User: One face of tRNA pseudouridine synthase B from Planctomycetaceae mixes charged, polar and greasy side chains. A binder covering it must compensate for the water it displaces. How does this 73-residue minibinder approach that problem?

Target: MSSKKSGADLKISGLLNINKPQDITSRQVVNQVQKLIKPTRVGHAGTLDPLATGVLVLCTGSNTRLIRFVQQQPKEYIGDFILGKRSDTDDITGQISETADCRTITRQELENCLPAFEGKIEQIPPQYSAVHIDGRRAYDLARQGNTFEIQPREVEVYKIELLDFEFPRFQLRIVCGSGTYIRSIGRDLGEQLGVGATMSALVRTRIGPFTLDSALELNEELSLGMIAEKLQPAVLAVEHLPHYHCNERELLSLSQGQKLKCKPEHFPTTPDIIEVAVISPQGGLVAIADWEPVENQLSPRQVFHPAPHL

Starting binder: DDDDDDDDDDDLEKLEQELLDAYNEWVDKVKAKNGGKPPSKQEQLAFMRAMLFFLENDMFEEADEFIAEVRAL

Predicted complex (target, then binder):
């Protein structure tokens, strides 16, 4: 006789910070958690490379509507790189070519290159490696009718710091916005130095308020009870948005999807419509709403707090 | 209708799961050919990298073609 409670019985709702192990996909992590909390749905808030480890945030139930807000939060990575190597995937999982007669690069030379990678920069995203299936490359399998033109993308790097250097290896800490490819930073650093570089390891240590030291380990002993204990509140997903602290009357109206007239001094000064997180008197996330400054109006788009009893 | 954004996310989730299913089928096929020996770690990571490439670039049609060819092997 099983005494184990299901996700429906335990009422799983919130955000889950997982330490993704190496060599599995983000989807595999989701599937393992899904087995424990079904029928409650779960999604992940930002794919992490299979080679990489670290913070993977999962959103449960109605909180899957918060995935994009978690994705907007700053990320922190620690990446390991090897000078004098190039890869068609910009990491060690690809086809490696060695730089002939690679000159020795000093720590100072590398440090002198780093400022070019801070701020708003353009990146060409990494390509993928061919996989061999029955003597054929995966690229060949997918190439019919397709043109893979990958355009440069603007990304923002808030901080880049050399943590360790012992030629040909170096380690960087990188704090960045969404869509930043750490592999591309390593590749482009190597090209600026003239010797090439490739990423050999990656750890995501932070997404916004979600840190590695608060992350739940994914192992065979993972249980529904451990998940329930480690759930974090939905409001963390929207920590970066302007917050509107509503009263009980406003809570009722907004939770029913009704628009509110609000005093403009409660919102950032802007001509633009902006997204606002509506916070209950108890500190919970009520809704994501649009502040419409022309109308002095708050219009809910996604409601998370159920309407009270009539 | 509030569900339009949810439908787009559902499409990516479905593609991600289909790519993972194809990966697992490929691993099983390799094991069947090689006396139970799975693909090398590097081969597995390369396949997973291809999956990520399709997902990161919203390449639904290309991913479907890739999945179909994997299943035909």
């Amino acid at each position: 006789m099983s005494s184990k409670k299901s996700g429906a019985d335990l009422k799983i709702s919130g955000l889950l910070n997982i330490n993704k192990p190496q060599d599995i996909t983000s989807r595999q992590v989701v599937n393992q958690v899904q087995k424990l909390i079904k029928p409650t749905r779960v999604g992940h808030a930002g794919t992490l490379d299979p080679l990489a480890t670290g913070v993977l945030v999962l959103c449960t139930g109605s909180n899957t509507r918060l995935i994009r807000f978690v994705q907007q939060q700053p990320k922190e990575y620690i990446g390991d790189f090897i000078l004098g190597k190039r890869s068609d995937t910009d990491d060690i999982t690809g086809q490696i070519s060695e730089t002939a007669d690679c000159r020795t690069i000093t720590r100072q030379e590398l440090e002198n290159c780093l400022p070019a990678f801070e701020g708003k920069i353009e990146q060409i995203p990494p390509q993928y490696s061919a996989v061999h299936i029955d003597g054929r490359r995966a690229y060949d399998l997918a190439r019919q009718g397709n043109t893979f033109e990958i355009q440069p993308r603007e990304v923002e790097v808030y901080k880049i710091e050399l943590l360790d250097f012992e030629f040909p290896r170096f380690q960087l800490r990188i704090v960045c916005g969404s869509g930043t490819y750490i592999r591309s930073i390593g590749r482009d650093l190597g090209e600026q130095l003239g010797v090439g570089a490739t990423m050999s390891a990656l750890v995501r240590t932070r997404i916004g308020p979600f840190t590695l030291d608060s992350a739940l380990e994914l192992n065979e002993e993972l249980s529904l009870g451990m998940i329930a204990e480690k759930l974090q509140p939905a409001v963390l997903a929207v920590e970066h948005l302007p917050h509107y602290h509503c009263n009980e009357r406003e809570l009722l109206s907004l939770s029913q999807g009704q628009k509110l007239k609000c005093k403009p001094e409660h919102f950032p000064t802007t001509p633009d419509i902006i997204e606002v997180a509506v916070i209950s008197p108890q500190g919970g996330l009520v809704a994501i709403a649009d502040w419409e400054p022309v109308e002095n109006q708050l219009s809910p788009r996604q409601v998370f707090h159920p309407a009270p009893h009539l | 209708d509030d569900d339009d954004d949810d439908d787009d996310d559902d499409d990516l989730e479905k593609l991600e799961q289909e790519l993972l299913d194809a990966y697992n089928e490929w691993v099983d096929k390799v094991k069947a050919k090689n006396g139970g020996k799975p693909p090398s770690k590097q081969e597995q990571l390369a396949f997973m990298r291809a999956m990520l490439f399709f997902l990161e670039n919203d390449m639904f049609e290309e991913a479907d073609e890739f999945i179909a060819e994997v299943r035909a092997l």

Advisor: It uses three helices. The first lies by the target's Arg27, the second runs past its Asp23, Asp49 and Tyr128, and the third sits near its Leu141. All structures and changes in binding here come from computation, not measurement.

User: What happens to binding if we go with F66L?

Advisor: It is predicted to weaken. The binder's Phe66, on helix 3, rests against the target's Ala138. With the smaller leucine there is no reliable model of the complex, so the cause is unclear. The starting sequence remains the working design.

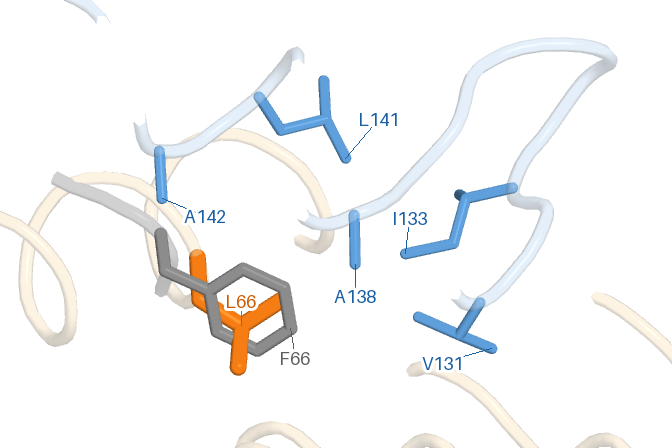
F66L is overlaid on the earlier pose, with the old side chain gray, the new one orange, and target residues including Ala138 and Leu141 blue. The close-ups each come from a single predicted structure, whose polar contacts are dashed; the text counts only contacts that most of the models share.

User: True or false: F53I with F66M strengthens binding.

Advisor: False; predicted binding is essentially unchanged. On helix 2, the binder's Phe53 touches the target's Gln127, Tyr128, Phe148 and Ile150, whereas isoleucine keeps only Tyr128. Methionine at binder position 66 trades the target's Ala138 for Val131. The swaps may offset each other or both matter little, and neither is kept.

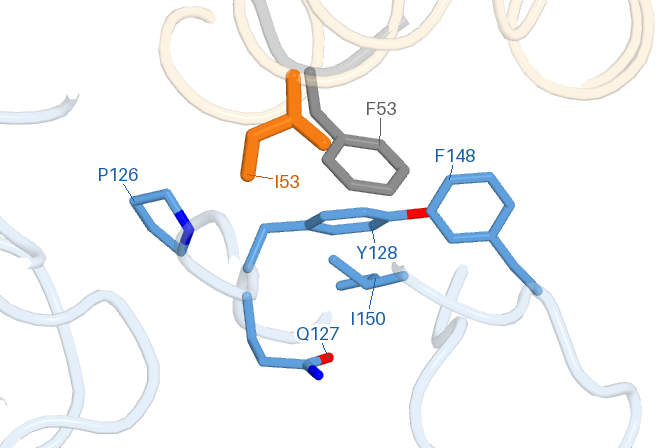
F53I is shown with the target's Gln127, Tyr128, Phe148 and Ile150.

User: Does L52Q reduce how well the binder holds on?

Advisor: No, the predicted hold becomes far firmer. The binder's Leu52, on helix 2, presses against the target's Thr47 and Asp49, while glutamine only grazes those two and Leu48. The binder's Ala50 also loses contact with the target's Tyr128. The gain may come from replacing a greasy group beside a carboxylate with an amide better suited to polar surroundings. L52Q enters the working design.

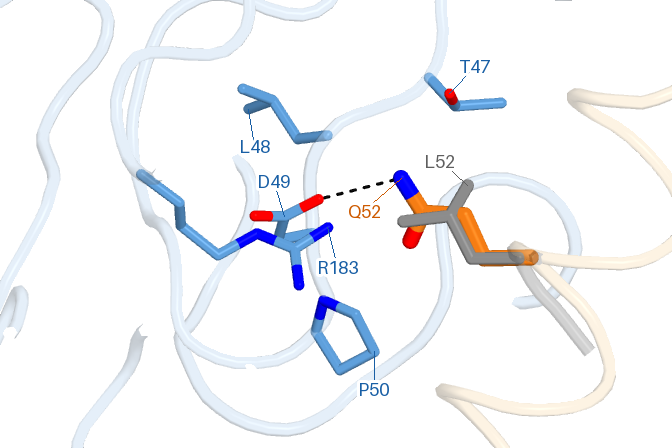
L52Q is shown beside the target's Thr47, Leu48 and Asp49.

User: Is the E16Y variant predicted to be the better binder?

Advisor: No, it is predicted to be far worse. The binder's Glu16, on helix 1, lies against the target's Arg27, forms a salt bridge with it and hydrogen-bonds to the target's His44. The variant cannot be placed with confidence, but a bulky, neutral tyrosine could not preserve that charge pair. Glu16 stays.

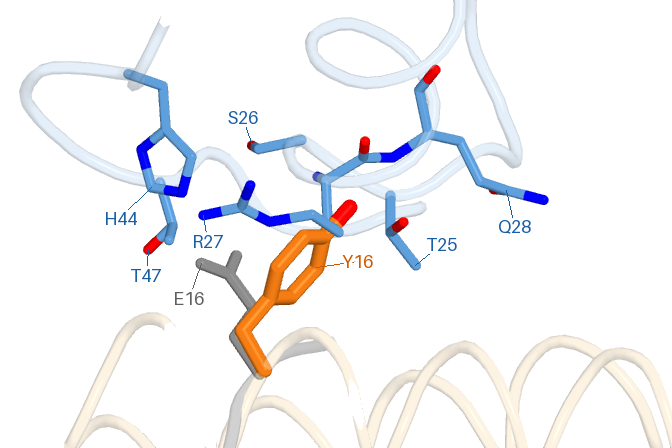
E16Y is overlaid on the earlier pose near the target's Arg27, Gln28 and His44.

User: Does E16I make the binder stick better?

Advisor: No, it makes predicted binding far worse, again without a trustworthy pose. Isoleucine is smaller than tyrosine, so the likelier common problem is losing the carboxylate that engages the target's Arg27 and His44. The swap is dropped.

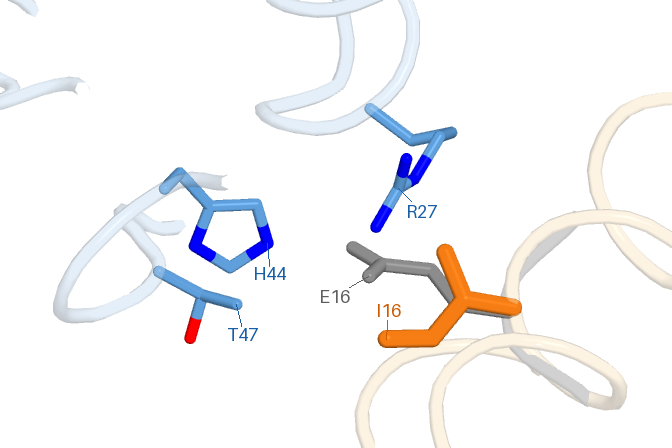
E16I is overlaid on the earlier pose near the target's Arg27, His44 and Thr47.

User: Describe the binding consequence of D4M with Q42M.

Advisor: Decline, as predicted. Binder position 4, in a loop, has no lasting target contact with either side chain. Gln42 on helix 2 has none in the working design, and methionine there just brushes the target's Thr93. The binder's Phe53 gains contact with the target's Leu141. These contacts do not explain the decline, and both swaps are dropped.

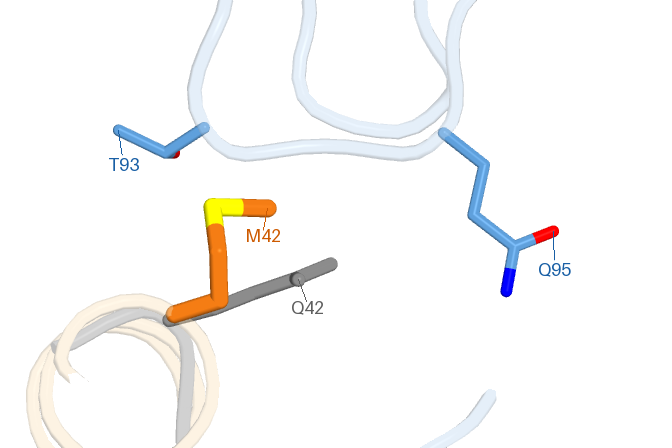
Q42M is shown with the target's Thr93 and Gln95.

User: What happens to binding with Q42T alone?

Advisor: It gets weaker in the prediction. Neither side chain holds the target steadily. Elsewhere, the binder's Ala50 regains the target's Tyr128, but its Lys33 loses a salt bridge to the target's Asp134, and its Lys41 loses packing against the target's Asp23. The effect may be indirect, perhaps because threonine, branched near the backbone, suits helices less well. Gln42 stays.

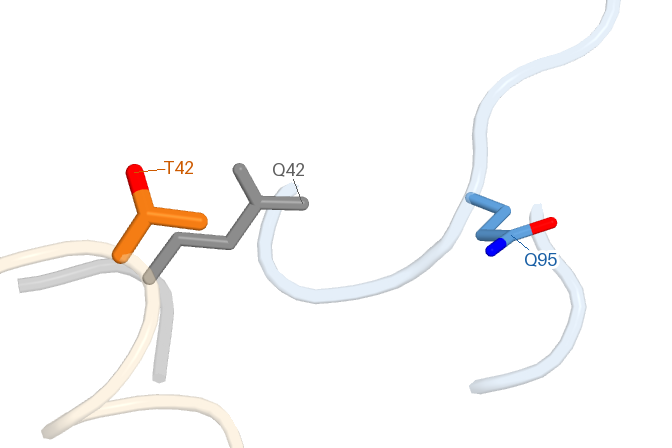
Q42T is shown near the target's Gln95.

User: True or false: M51Y strengthens binding.

Advisor: False; modelled binding gets weaker. The binder's Met51, on helix 2, skims the target's Thr25, and tyrosine sits against it more fully. The binder also gains a salt bridge from Asp10 to the target's Arg41, and contact from Phe53 to the target's Leu141. The added contacts leave the decline unexplained, and Met51 stays.

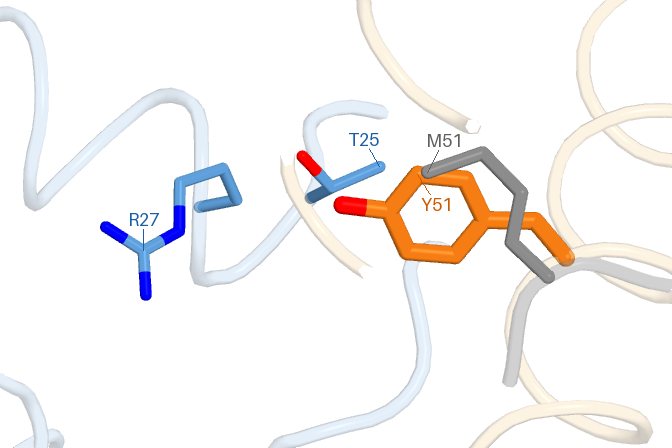
M51Y is shown beside the target's Thr25 and Arg27.

User: Does Y23H loosen the binder's hold?

Advisor: Yes, the predicted hold is greatly reduced. The binder's Tyr23, on helix 1, only lightly touches the target's Gln28, and histidine makes no persistent contact. So small a loss hardly explains the result, although tyrosine might support the binder's own fold. Tyr23 stays.

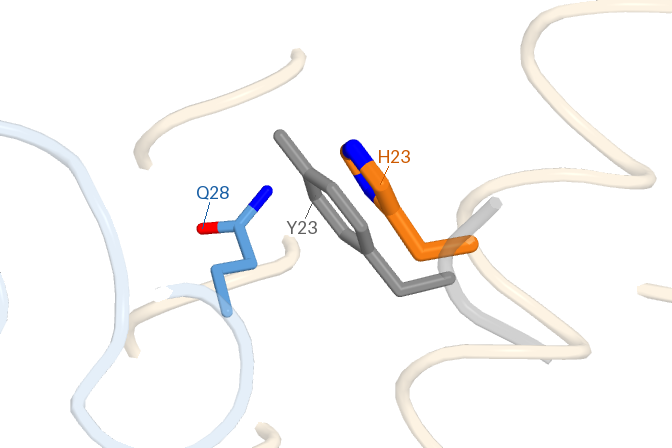
Y23H is shown near the target's Gln28.

User: Is the variant with E16K and E69P predicted to be the better binder?

Advisor: No, it is predicted to be far worse, with no dependable pose. Lysine would put a positive charge where the binder's Glu16 pairs with the target's Arg27. The binder's Glu69 only grazes the target's Leu141, but proline could disrupt helix 3. Either swap could be responsible, and neither is kept.

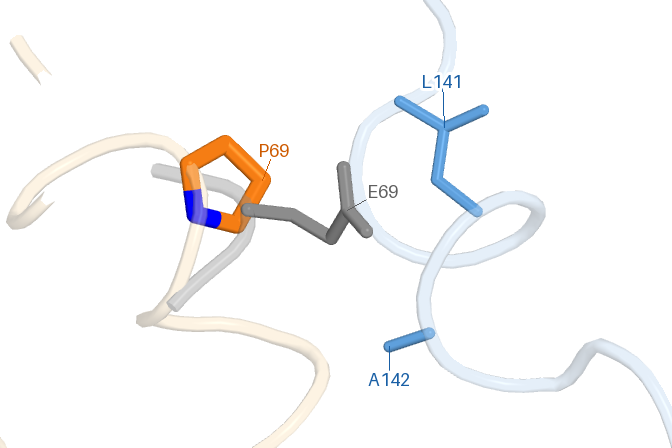
E69P is overlaid on the earlier pose near the target's Leu141 and Ala142.

User: Does L20E make the binder stick better?

Advisor: Yes, it improves predicted binding. The binder's Leu20, on helix 1, lies against the target's Arg27 and Gln28. Glutamate preserves that packing and adds a hydrogen bond to the target's Thr25, while the binder's Glu62 picks up the target's Leu141. A carbon stem with a charged tip plausibly suits this polar, positive patch better. L20E joins L52Q in the working design.

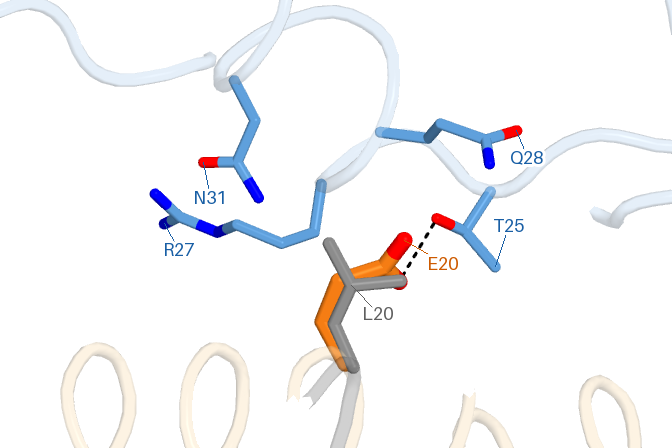
L20E is shown with the target's Thr25, Arg27, Gln28 and Asn31.

User: What is the binding consequence of M48S with E56M?

Advisor: Decline, predicted to be large. On helix 2, the binder's Met48 nestles among the target's Asp23, Ile24, Thr25 and Pro50, a space serine is probably too short to fill. The binder's Glu56 rests on the target's Tyr181, near the like charge of its Asp49. Methionine would remove that repulsion, but the pose is uncertain and the two effects cannot be separated. Both swaps are dropped.

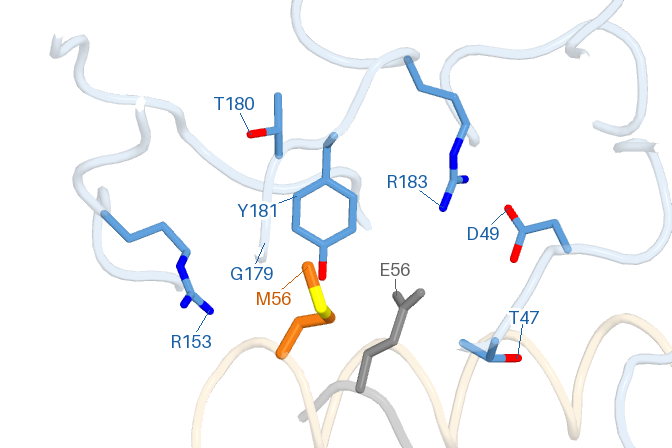
E56M is shown with the target's Asp49, Arg153, Tyr181 and Arg183.

User: What happens to binding if we go with K41R and R49Y?

Advisor: It is predicted to improve. Both sit on helix 2. The binder's Lys41 hardly reaches the target's Asp23, whereas arginine forms a salt bridge with it. The binder's Arg49 at this stage just leans on the target's Thr89. Tyrosine instead fits against the target's Asp49, Pro50, Thr93 and Arg183, and hydrogen-bonds to its Asp91 and the backbone of its Leu51. A neutral ring with a hydroxyl may suit this pocket of mixed charges.

Other contacts adjust too, including a new hydrogen bond from the binder's Glu56 to the target's Tyr181. Neither swap can be credited alone, and both enter the working design.

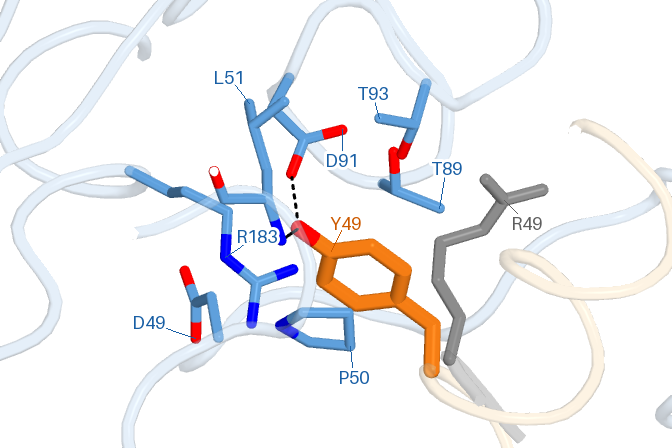
R49Y is shown among the target's Asp49, Pro50, Leu51, Asp91, Thr93 and Arg183.

User: True or false: F60Q strengthens binding.

Advisor: False; computed binding is about the same. Binder position 60, on helix 3, has no stable target contact as phenylalanine or glutamine, which probably explains the tolerance. Phe60 stays.

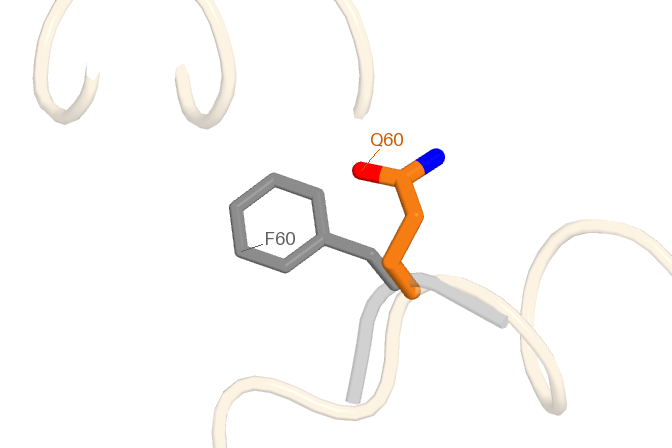
F60Q is shown with no target residue close enough to draw.

User: Does L45P with E69L reduce the binder's hold?

Advisor: Yes, the predicted hold falls sharply. The binder's Leu45 touches the target's Asp23 and Thr93, and proline keeps only Thr93. Binder position 69 touches the target's Leu141 either way. Some contacts form elsewhere, but the binder's Met48 loses the target's Ile24, and its Tyr49 loses the target's Thr93. Proline lacks a backbone hydrogen-bond donor and may distort helix 2, though its effect is not isolated. Neither swap is kept.

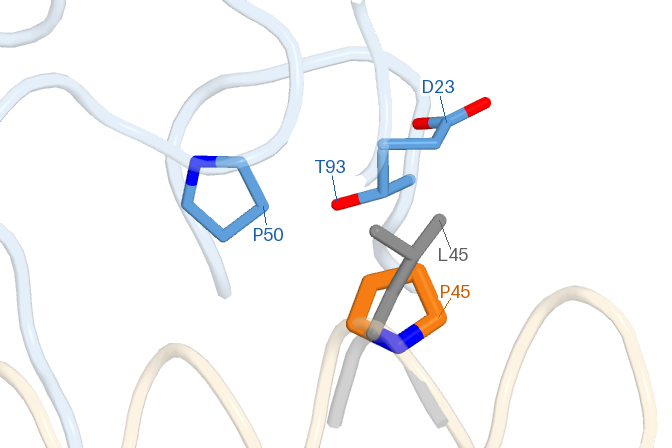
L45P is shown beside the target's Asp23, Pro50 and Thr93.

User: Is the variant with E56D and F66L predicted to be the better binder?

Advisor: Yes, it is predicted to be better. The binder's shorter Asp56 keeps the hydrogen bond to the target's Tyr181, adds one involving backbone with the target's Arg153, and no longer crowds the target's negative Asp49. Binder position 66 moves from the target's Ile133, Leu141 and Ala142 to its Tyr139. The binder's Asn57, Glu65 and Leu73 gain contacts with the target's Ile150, Tyr139 and Ile133 respectively, while its Ala46 loses the target's Val131.

F66L alone is unfavorable in the starting design, so relief of repulsion is a tempting explanation, but the surroundings have changed since then. Both swaps enter the working design.

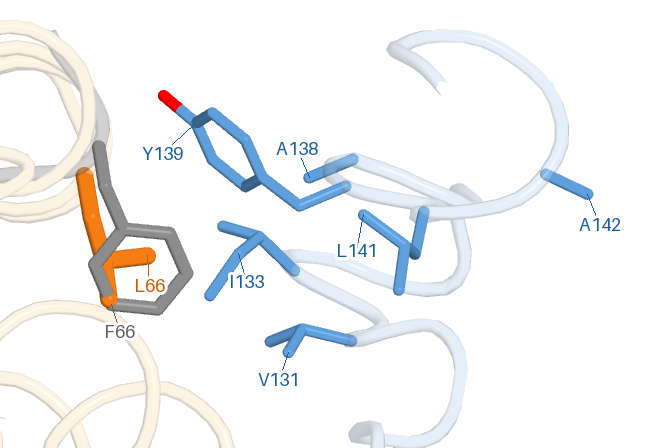
F66L is shown with the target's Ile133, Tyr139, Leu141 and Ala142.

User: Does E16A with F53L make the binder stick better?

Advisor: No, it makes predicted binding far worse. The binder's Ala16 still touches the target's Arg27, but the salt bridge and the hydrogen bond to the target's His44 are gone. The binder's Phe53 spans the target's Pro126, Gln127, Tyr128, Leu141 and Ile150, while leucine reaches only Tyr128. The pose shifts, and the binder's Glu13, Gln17 and Glu20 lose their previous polar links as other contacts form. This fits the other losses of Glu16, though F53L may contribute. Both are dropped.

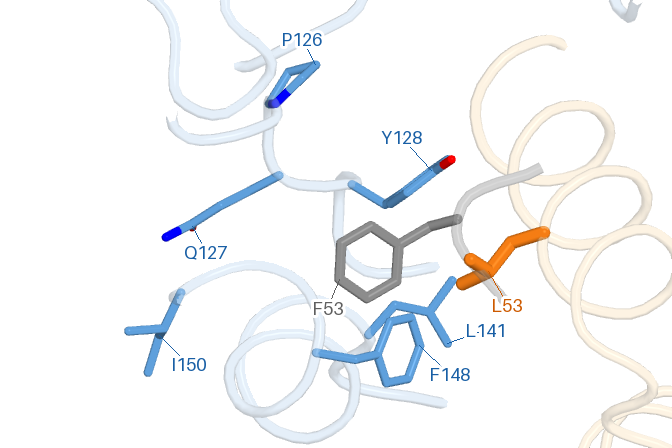
F53L is shown with the target's Pro126, Gln127, Tyr128, Leu141 and Ile150.

User: Which design comes out best overall?

Advisor: The working design with L20E, K41R, R49Y, L52Q, E56D and F66L. It is predicted to bind far better than the start, with a confidently modelled interface.

Final binder: DDDDDDDDDDDLEKLEQELEDAYNEWVDKVKAKNGGKPPSRQEQLAFMYAMQFFLDNDMFEEADELIAEVRAL

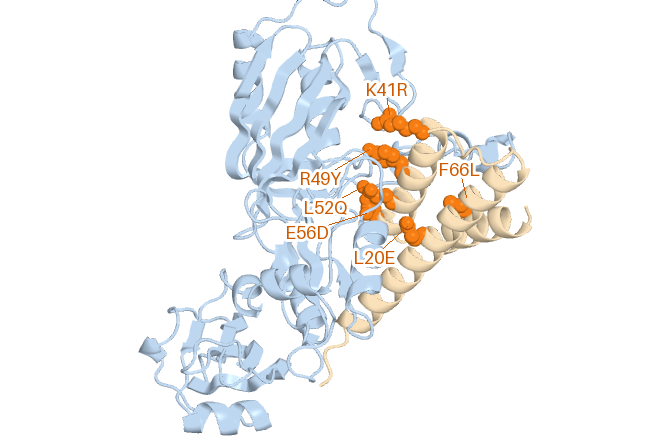
The final complex shows the target in pale blue and the binder in pale orange, with side chains that differ from the start as orange spheres.

User: What does this target want from a binder?

Advisor: On helix 1, the predictions favor acidic and polar side chains around the target's Arg27: Glu13, Gln17, Glu20 and especially Glu16, which no variant replaces without a large predicted loss.

On helix 2, they favor glutamine over leucine at position 52, which in the final model hydrogen-bonds to the target's Asp49. The binder's Leu45, Met48 and Phe53 supply nonpolar packing. Its Arg41 offers a positive charge, Tyr49 a ring that also hydrogen-bonds, and Asp56 a short acid, though each is favored only as part of a pair of swaps. Helix 3 rests on the target's Tyr139, and the preference at binder position 66 may depend on context.

The predictions argue against variants that put proline in a helix or shrink the binder's Met48, although those swaps also come paired. They also discourage treating the binder's Tyr23, Gln42 and Met51 as free to change merely because they touch the target so little.